# Mutating a minibinder against a Bradyrhizobium DUF1488 protein

The target was a DUF1488 domain-containing protein from Bradyrhizobium.

Target sequence: MFLTYAGRASATRRAQTQTAKRPARGTCNLIGLTMIDFPNHSRSYDRTRHAVRFWGHDSAIEASFFIDEDALKRLQPGTHSSESGFLIAFDSNRDLICAAAAKKYVRGSRGSYDLLAGDF

Starting 70-residue minibinder: MRRLTEEDLREGRRRLARALRRSGVSEAAYRKGLRWLERQIRREIADPHRPGGNLDPLVAYAVRLARAAA

Here is the predicted structure of the unmutated complex.
Amino acid sequence: MFLTYAGRASATRRAQTQTAKRPARGTCNLIGLTMIDFPNHSRSYDRTRHAVRFWGHDSAIEASFFIDEDALKRLQPGTHSSESGFLIAFDSNRDLICAAAAKKYVRGSRGSYDLLAGDF
Amino acid sequence: MRRLTEEDLREGRRRLARALRRSGVSEAAYRKGLRWLERQIRREIADPHRPGGNLDPLVAYAVRLARAAA
């Protein structure tokens, strides 16, 4: 029997998060509170999209996320404009980036999402 | 962070089975977690341009997935 199957549940339908509190430390995989988690730490630079791709998991459903170069430069000013520079910026800010991705994620909406500078 | 290997795949399978042995999950739930885990590890093994991951969070998530499906 799949109980949380109807469980589109999840995230939080609760306004409890009053605000702005970005979970800046620890992991962005909050137990029981998010609809999507990021257990796979892999990421890759996509030259055509000018973005770093990473993946989140909502149960067995996988979603792709792309954080663009401008967002990475906002998170880490001085980032070298190269594949390795953007990957370093990503790794240095992974928790914050995954938190933003989780906020943007809507179950059933789409298979991929873009994170832009305005999301930070 | 080091690349995952075929040894990690075997170890991941063992850890998953051990963690779920005492949970009473159905065979279908166990296989759901197992398929997910194998897919993640094989993705890393097959892509030499992607830095490797850590087996621990992958196994932990596969356990959660199987228990949620139980």

The site on the target centred on a largely polar loop, Asp37 to Arg43, and a stretch of strand and loop from Trp55 to Glu62. The binder faced it with helix 2, helix 3 and the loop between them.

All structures and binding outcomes here were computed, and none was measured. Each variant was made from, and compared with, the best design so far, called the parent.

## 1. Glu44→Phe/Ala68→Thr

Binder Glu44, in helix 2, hydrogen-bonded to target Ser42, while Ala68, in helix 3, had no consistent target contact. Predicted binding was weaker with this pair. The variant could not be placed reliably on the target. Loss of the hydrogen bond was a plausible cause, although the mutations were not separated here.

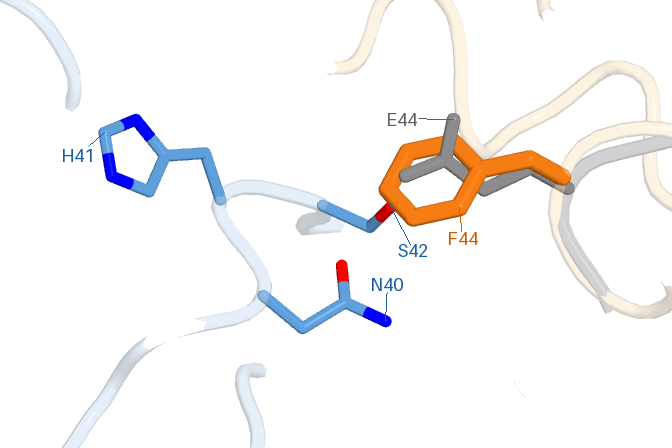
Glu44→Phe overlaid on the parent's pose, with the old side chain in gray, the new one in orange, and target Asn40, His41 and Ser42 in blue. These views use one predicted model apiece and draw its polar contacts as dashes; the text follows the consensus of the predictions, so the two can differ.

## 2. Arg43→Trp/Tyr61→Pro

The binder's Arg43, in helix 2, formed a salt bridge with target Glu62. Its Tyr61, in helix 3, lay against target Asp37, Pro39 and His57 and hydrogen-bonded to the backbone of His57 and Ser59. Replacing both made predicted binding much weaker, and no dependable complex emerged. Tryptophan offered no charge for the salt bridge, and proline may have distorted the helix as well as removing the ring.

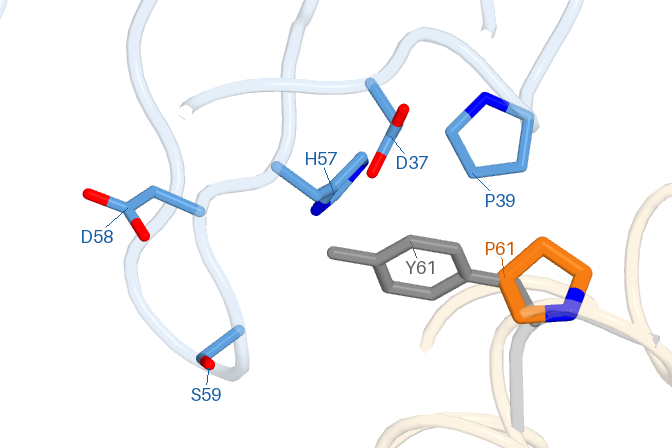
Tyr61→Pro overlaid on the parent's pose, near target Asp37, Pro39, His57 and Ser59.

## 3. Arg43→Val/Tyr61→Val

Valine replaced the same binder residues, the arginine paired with target Glu62 and the tyrosine beside target Pro39 and His57. Predicted binding was again much weaker, with the binder's position uncertain. The loss needed no proline, suggesting that the charge, the aromatic ring or both mattered.

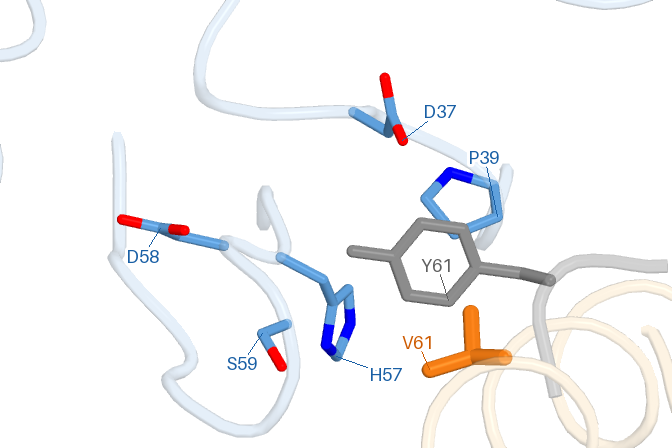
Tyr61→Val with target Asp37, Pro39, His57 and Ser59.

## 4. Glu44→Tyr

Binder Glu44, the partner of target Ser42, was mutated alone. The result was weaker predicted binding and no trustworthy placement. Together with the first variant, this suggested that a flexible carboxylate suited this part of the polar loop better than a bulky ring, even one bearing a hydroxyl.

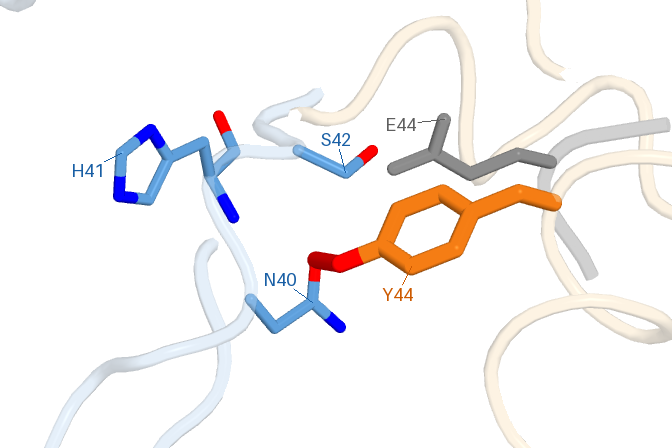
Glu44→Tyr beside target Asn40, His41 and Ser42.

## 5. Tyr61→Pro

Only binder Tyr61 changed, the residue that covered target Asp37, Pro39 and His57 and bonded to the nearby backbone. This sufficed to make predicted binding much weaker, leaving the complex unresolved. Proline lacks both the phenol group and the amide hydrogen that a helix uses, so lost contacts and a disturbed helix 3 may both have contributed.

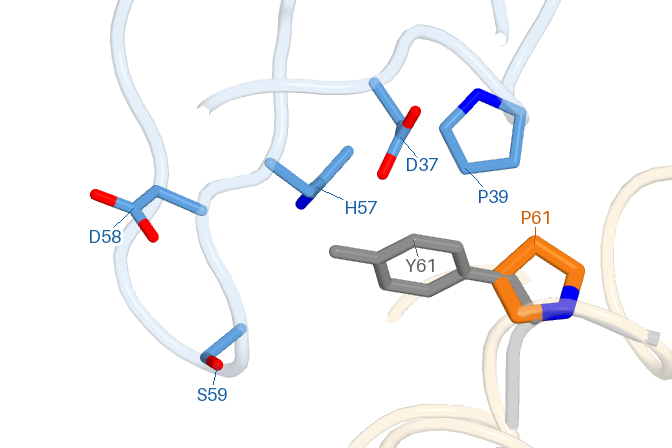
Tyr61→Pro superimposed on the parent's pose, with target Asp37, Pro39, His57 and Ser59.

## 6. Gln40→Phe

In binder helix 2, Gln40 hydrogen-bonded to target Asn40. Phenylalanine gave weaker predicted binding. Its contacts could not be assigned with confidence, but a nonpolar ring probably left the target's amide without that partner.

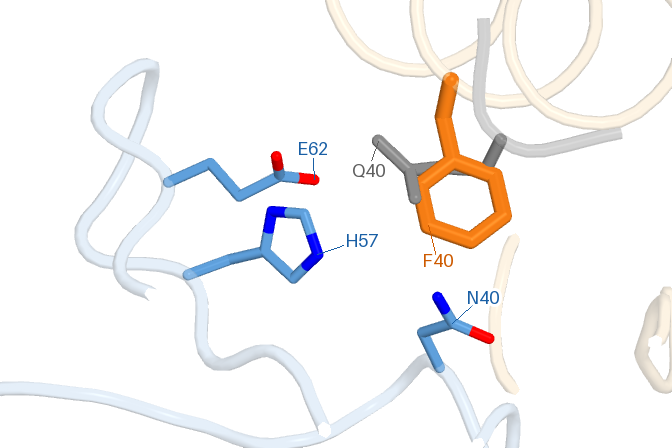
Gln40→Phe near target Asn40, His57 and Glu62.

## 7. Asn54→Tyr

Asn54 sat in the binder's connecting loop without a lasting target contact. Predicted binding was stronger, and this variant became the parent. Tyr54 rested against target His41, and binder Leu65 gained contact with target Ala60. The larger side chain apparently reached a histidine ring that asparagine had left unused.

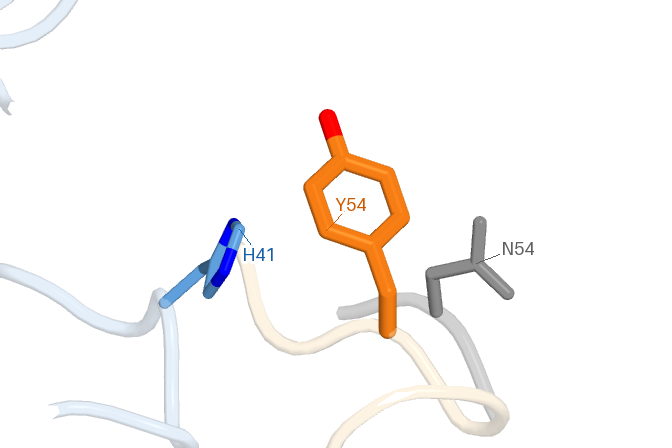
Asn54→Tyr with target His41.

## 8. Leu58→Ile/Arg64→Leu

On binder helix 3, Leu58 touched target Asn40 and Arg64 formed a salt bridge with target Asp37. Together the mutations made predicted binding much weaker, and no clear binding mode remained. The lost charge pair was a likely cause, though β-branched isoleucine might also have fitted the helix less well.

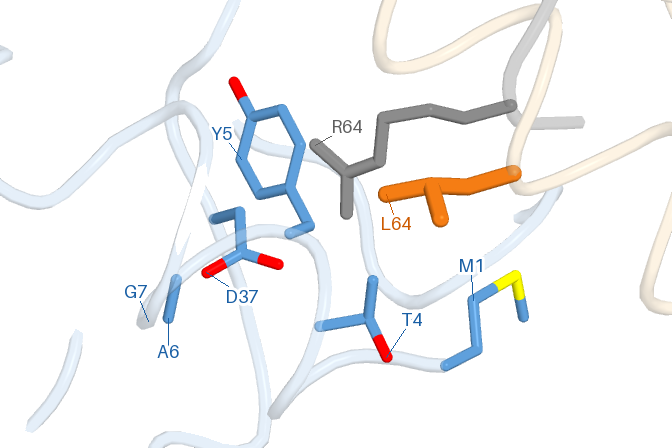
Arg64→Leu with target Asp37 and N-terminal residues including Thr4 and Tyr5.

## 9. His49→Asp

His49, in the binder loop, only grazed target Arg43 and Ser44. With aspartate, predicted binding was weaker. The new residue brushed the same neighbours just as lightly, so the contacts did not explain the decline.

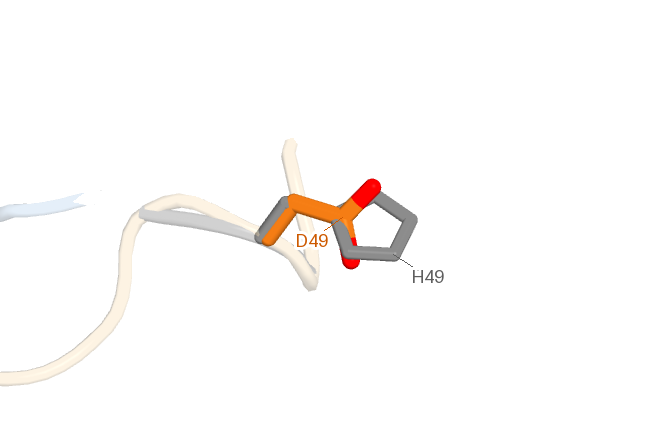
His49→Asp with the parent overlaid on the new pose and no target residue near enough to draw.

## 10. Pro57→Glu/Leu58→Asn

Early in binder helix 3, Pro57 lay against target Pro39 and Leu58 against target Asn40. Predicted binding came out stronger, and both mutations were carried forward. The binder adopted a different pose, in which Glu57 contacted target Asn40 and His41 and hydrogen-bonded to the histidine's side chain and backbone. Binder Asn58 hydrogen-bonded to target Asn40. Polar groups seemed to match this loop better than hydrocarbon, though neither mutation could be credited alone.

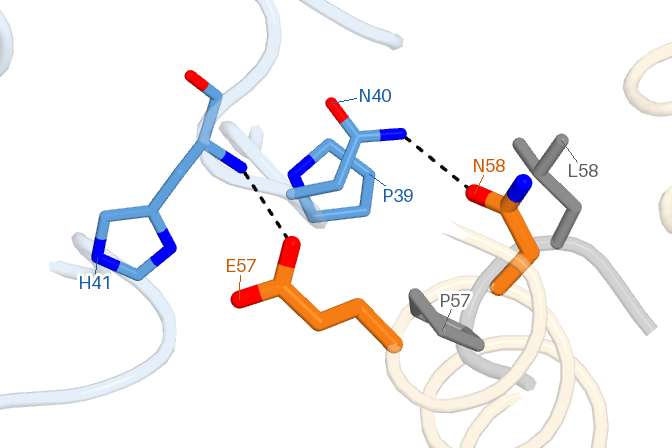
Pro57→Glu/Leu58→Asn beside target Pro39, Asn40 and His41.

## 11. Trp36→Tyr/Arg43→Asp

Binder Trp36, in helix 2, sat against target Pro39 and His57 and hydrogen-bonded to the latter. Binder Arg43 contacted target Glu62 through packing and a salt bridge. This variant had much weaker predicted binding and no reliable orientation. Aspartate may have repelled the glutamate, and tyrosine may have been an incomplete substitute for the larger indole.

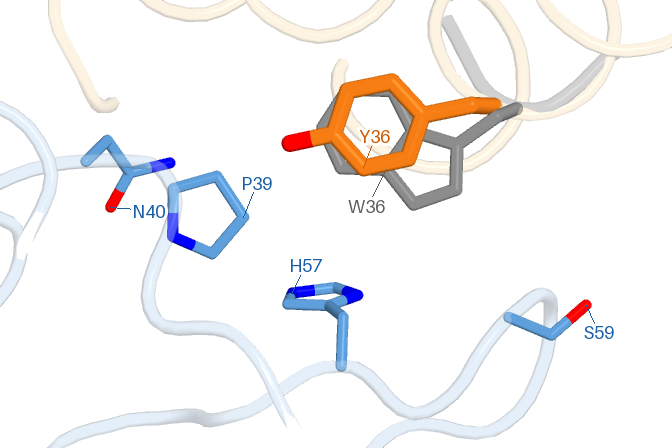
Trp36→Tyr overlaid on the parent's pose, with target Pro39, Asn40, His57 and Ser59.

## 12. Glu44→Phe

In this parent, binder Glu44 made only glancing contact with target Asn40. Predicted binding was much weaker with phenylalanine. The ring pressed against target Asn40 and Ser42, and the binder shifted. Its Pro51 gained a backbone hydrogen bond to target Ser42 but left target Trp55, while its Tyr54 left target Asn40 and His41. Accommodating the ring appeared to cost contacts elsewhere.

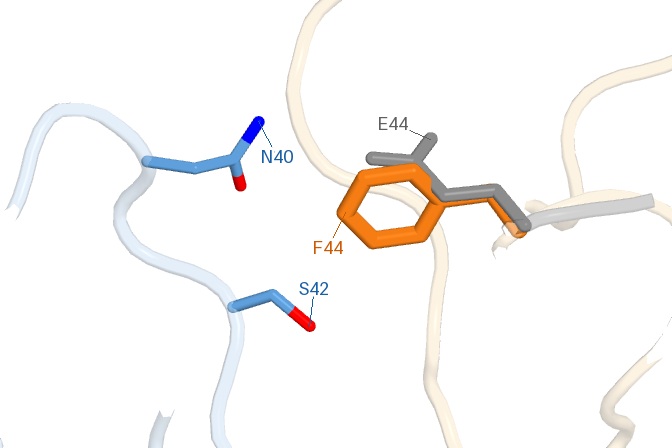
Glu44→Phe with target Asn40 and Ser42.

## 13. Trp36→Thr/Pro51→Ser

Binder Trp36 engaged target Pro39 and His57, and Pro51, in the binder loop, leaned on target Arg43 and Trp55. Much weaker predicted binding followed. In a different pose, Thr36 had no persistent contact, whereas Ser51 hydrogen-bonded to target Arg43 through backbone and side chain. Those bonds probably could not offset the missing indole, although the serine's own effect was unknown.

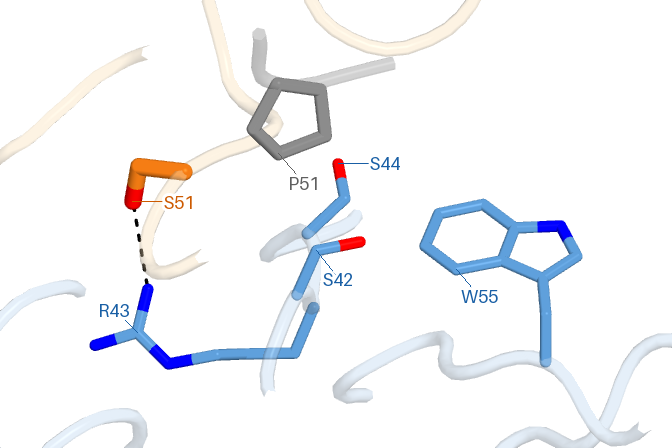
Pro51→Ser among target Ser42, Arg43, Ser44 and Trp55.

## 14. His49→Asp

The backbone of binder His49 now hydrogen-bonded to target Ser44. This time aspartate left predicted binding essentially unchanged, and the parent was retained. The bond survived, as a backbone interaction can when the side chain changes. With a shift in pose, binder Trp36 traded target Pro39 for Ala60. Binder Tyr61 lost a hydrogen bond to target Asp37 but gained packing against His57 and a bond to the Ser59 backbone. These exchanges may have roughly cancelled.

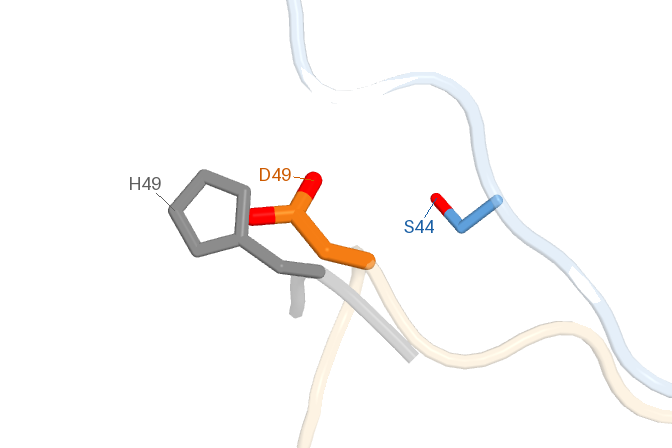
His49→Asp beside target Ser44.

## 15. Arg39→Leu/Arg64→Glu

Binder Arg39, in helix 2, lightly touched target Ala60, and binder Arg64 now skimmed target Thr27 and Asn29. Predicted binding became much weaker. Leu39 packed against Ala60, Glu64 found no stable partner, and the pose moved. Binder Gln40 gained a hydrogen bond to target His57, as did binder Arg43 to the Ala60 backbone. These contacts did not account for the loss; removing positive charge from a surface facing target Asp37 and Glu62 was one possible cause.

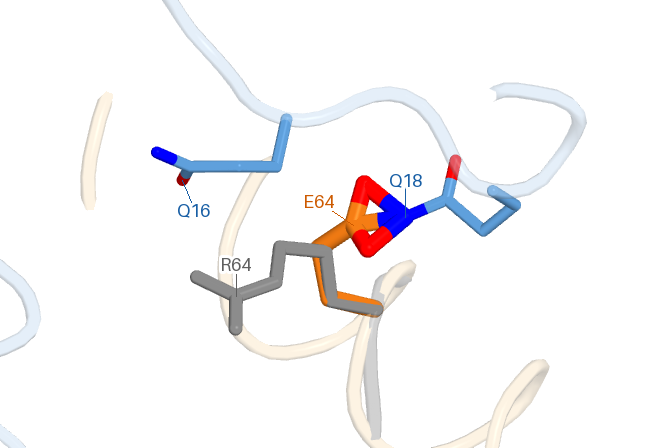
Arg64→Glu near target Gln16 and Gln18, with the parent overlaid on the new pose.

## 16. His49→Asp/Pro51→Glu

In the binder loop, His49 bonded through its backbone to target Ser44, and Pro51 rested on target Arg43 and Trp55. The pair gave stronger predicted binding, making this the new parent. Asp49 formed a salt bridge with target Arg47, while Glu51 made a salt bridge and a backbone-to-backbone hydrogen bond with target Arg43.

As the pose shifted, binder Met1 reached target Arg43, binder Arg39 bonded to the target Ala60 backbone, and binder Trp36 moved from target Pro39 to Ala60. Binder Tyr54 lost contact with target Asn40 and Ser42. Charge complementarity probably drove the gain. Since Asp49 alone had made little difference to the same parent, Glu51 seemed necessary, either by itself or in cooperation with it.

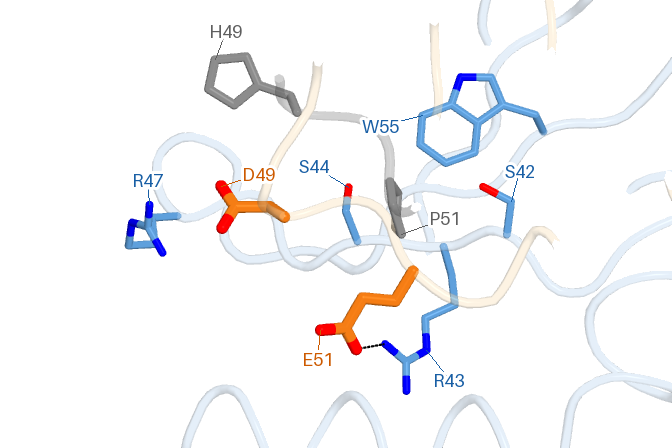
His49→Asp/Pro51→Glu with target Ser42, Arg43, Ser44, Arg47 and Trp55.

## 17. Trp36→Phe

Binder Trp36 lay against target His57 and Ala60. Predicted binding was much weaker, even though the position stayed aromatic. Phe36 kept only the His57 contact. Binder Met1 lost target Arg43, and binder Tyr61 exchanged its hydrogen bond to the target Ser59 backbone for one to Asp37. The full breadth of the indole appeared important for seating the binder.

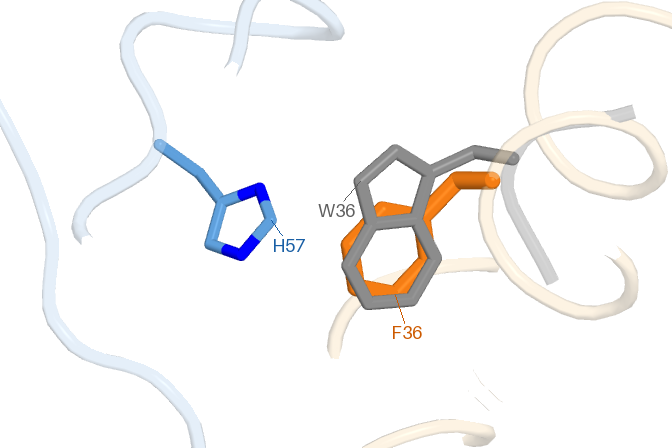
Trp36→Phe beside target His57, with the parent overlaid on the new pose.

## 18. Glu44→Trp/Glu57→Gly

Binder Glu44 hydrogen-bonded to target Ser42, while binder Glu57 contacted target Asn40 and His41 and bonded to the latter. Mutating both led to much weaker predicted binding. Trp44 spread over target Asn40, Ser42 and Trp55, but Gly57 scarcely reached target Pro39.

Binder Gly52 gained a backbone hydrogen bond to target Ser42, but binder Arg39, Arg50 and Glu51 lost bonds to target Ala60, Ser42 and Arg43, respectively. Arg50 also approached the like-charged target Arg53. The added packing probably did not compensate for the disrupted polar network.

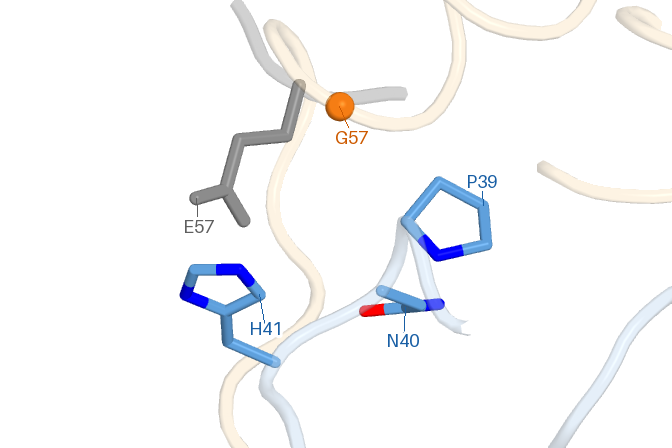
Glu57→Gly with target Pro39, Asn40 and His41.

## 19. Ile41→Met

Ile41, in binder helix 2, had no regular contact with the target. Methionine made predicted binding much weaker. It had no such contact either, yet the pose shifted. Binder Trp36 moved from target Ala60 to Pro39, and binder Arg39 left the Ala60 backbone for a salt bridge with target Glu62. Binder Arg43 met target Trp55, while binder Met1 lost target Arg43. No direct contact explained the result; altered packing within the binder may have been responsible.

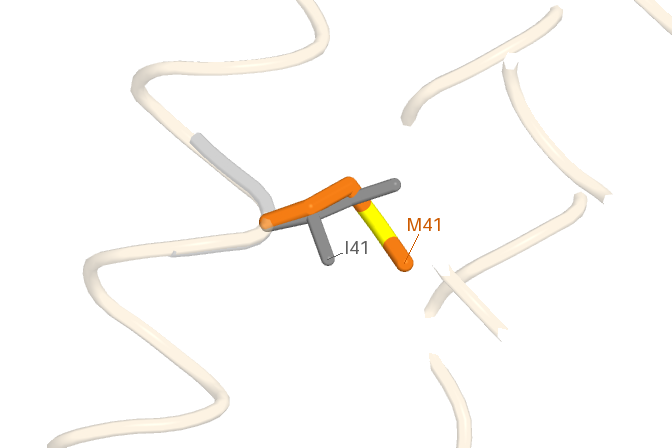
Ile41→Met with the parent overlaid on the new pose and no target residue close enough to show.

## The final design

Variant 16 was the best overall, with much stronger predicted binding than the starting design and a confidently modelled interface. It carried His49→Asp/Pro51→Glu/Asn54→Tyr/Pro57→Glu/Leu58→Asn.

Final sequence: MRRLTEEDLREGRRRLARALRRSGVSEAAYRKGLRWLERQIRREIADPDREGGYLDENVAYAVRLARAAA

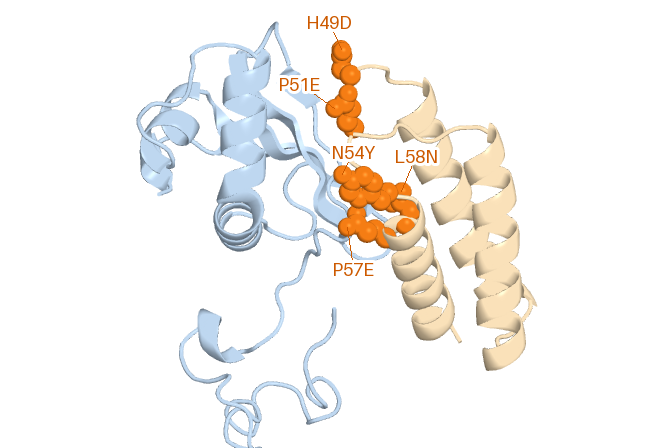
The whole final complex, with the target in pale blue, the binder in pale orange and side chains that differ from the start as orange spheres.

## What this target wants from a binder

The predictions favored large aromatic residues around target His57. Binder Trp36 spanned His57 and Ala60, and even phenylalanine could not replace it. Binder Tyr61 combined packing against target Asp37, Pro39 and His57 with hydrogen bonds to the target backbone. A further ring, binder Tyr54, helped by reaching target His41.

Along the target's polar loop, the predictions favored hydrogen-bonding side chains: binder Glu44, Glu57 and Asn58 for target Ser42, His41 and Asn40, respectively, and glutamine over phenylalanine at binder position 40. They also favored complementary charges, with binder Asp49 and Glu51 facing target Arg47 and Arg43, and binder Arg43 and Arg64 facing target Glu62 and Asp37. Support for these charges, and for positions 57 and 58, came from paired mutations, so individual contributions remained uncertain.

The predictions disfavored aromatic bulk at binder position 44, smaller residues at 36, proline at 61 and methionine at 41, as well as the variants that removed the arginines at 43 or 64. New contacts at a mutated position often came with weaker predicted binding when established contacts elsewhere were lost.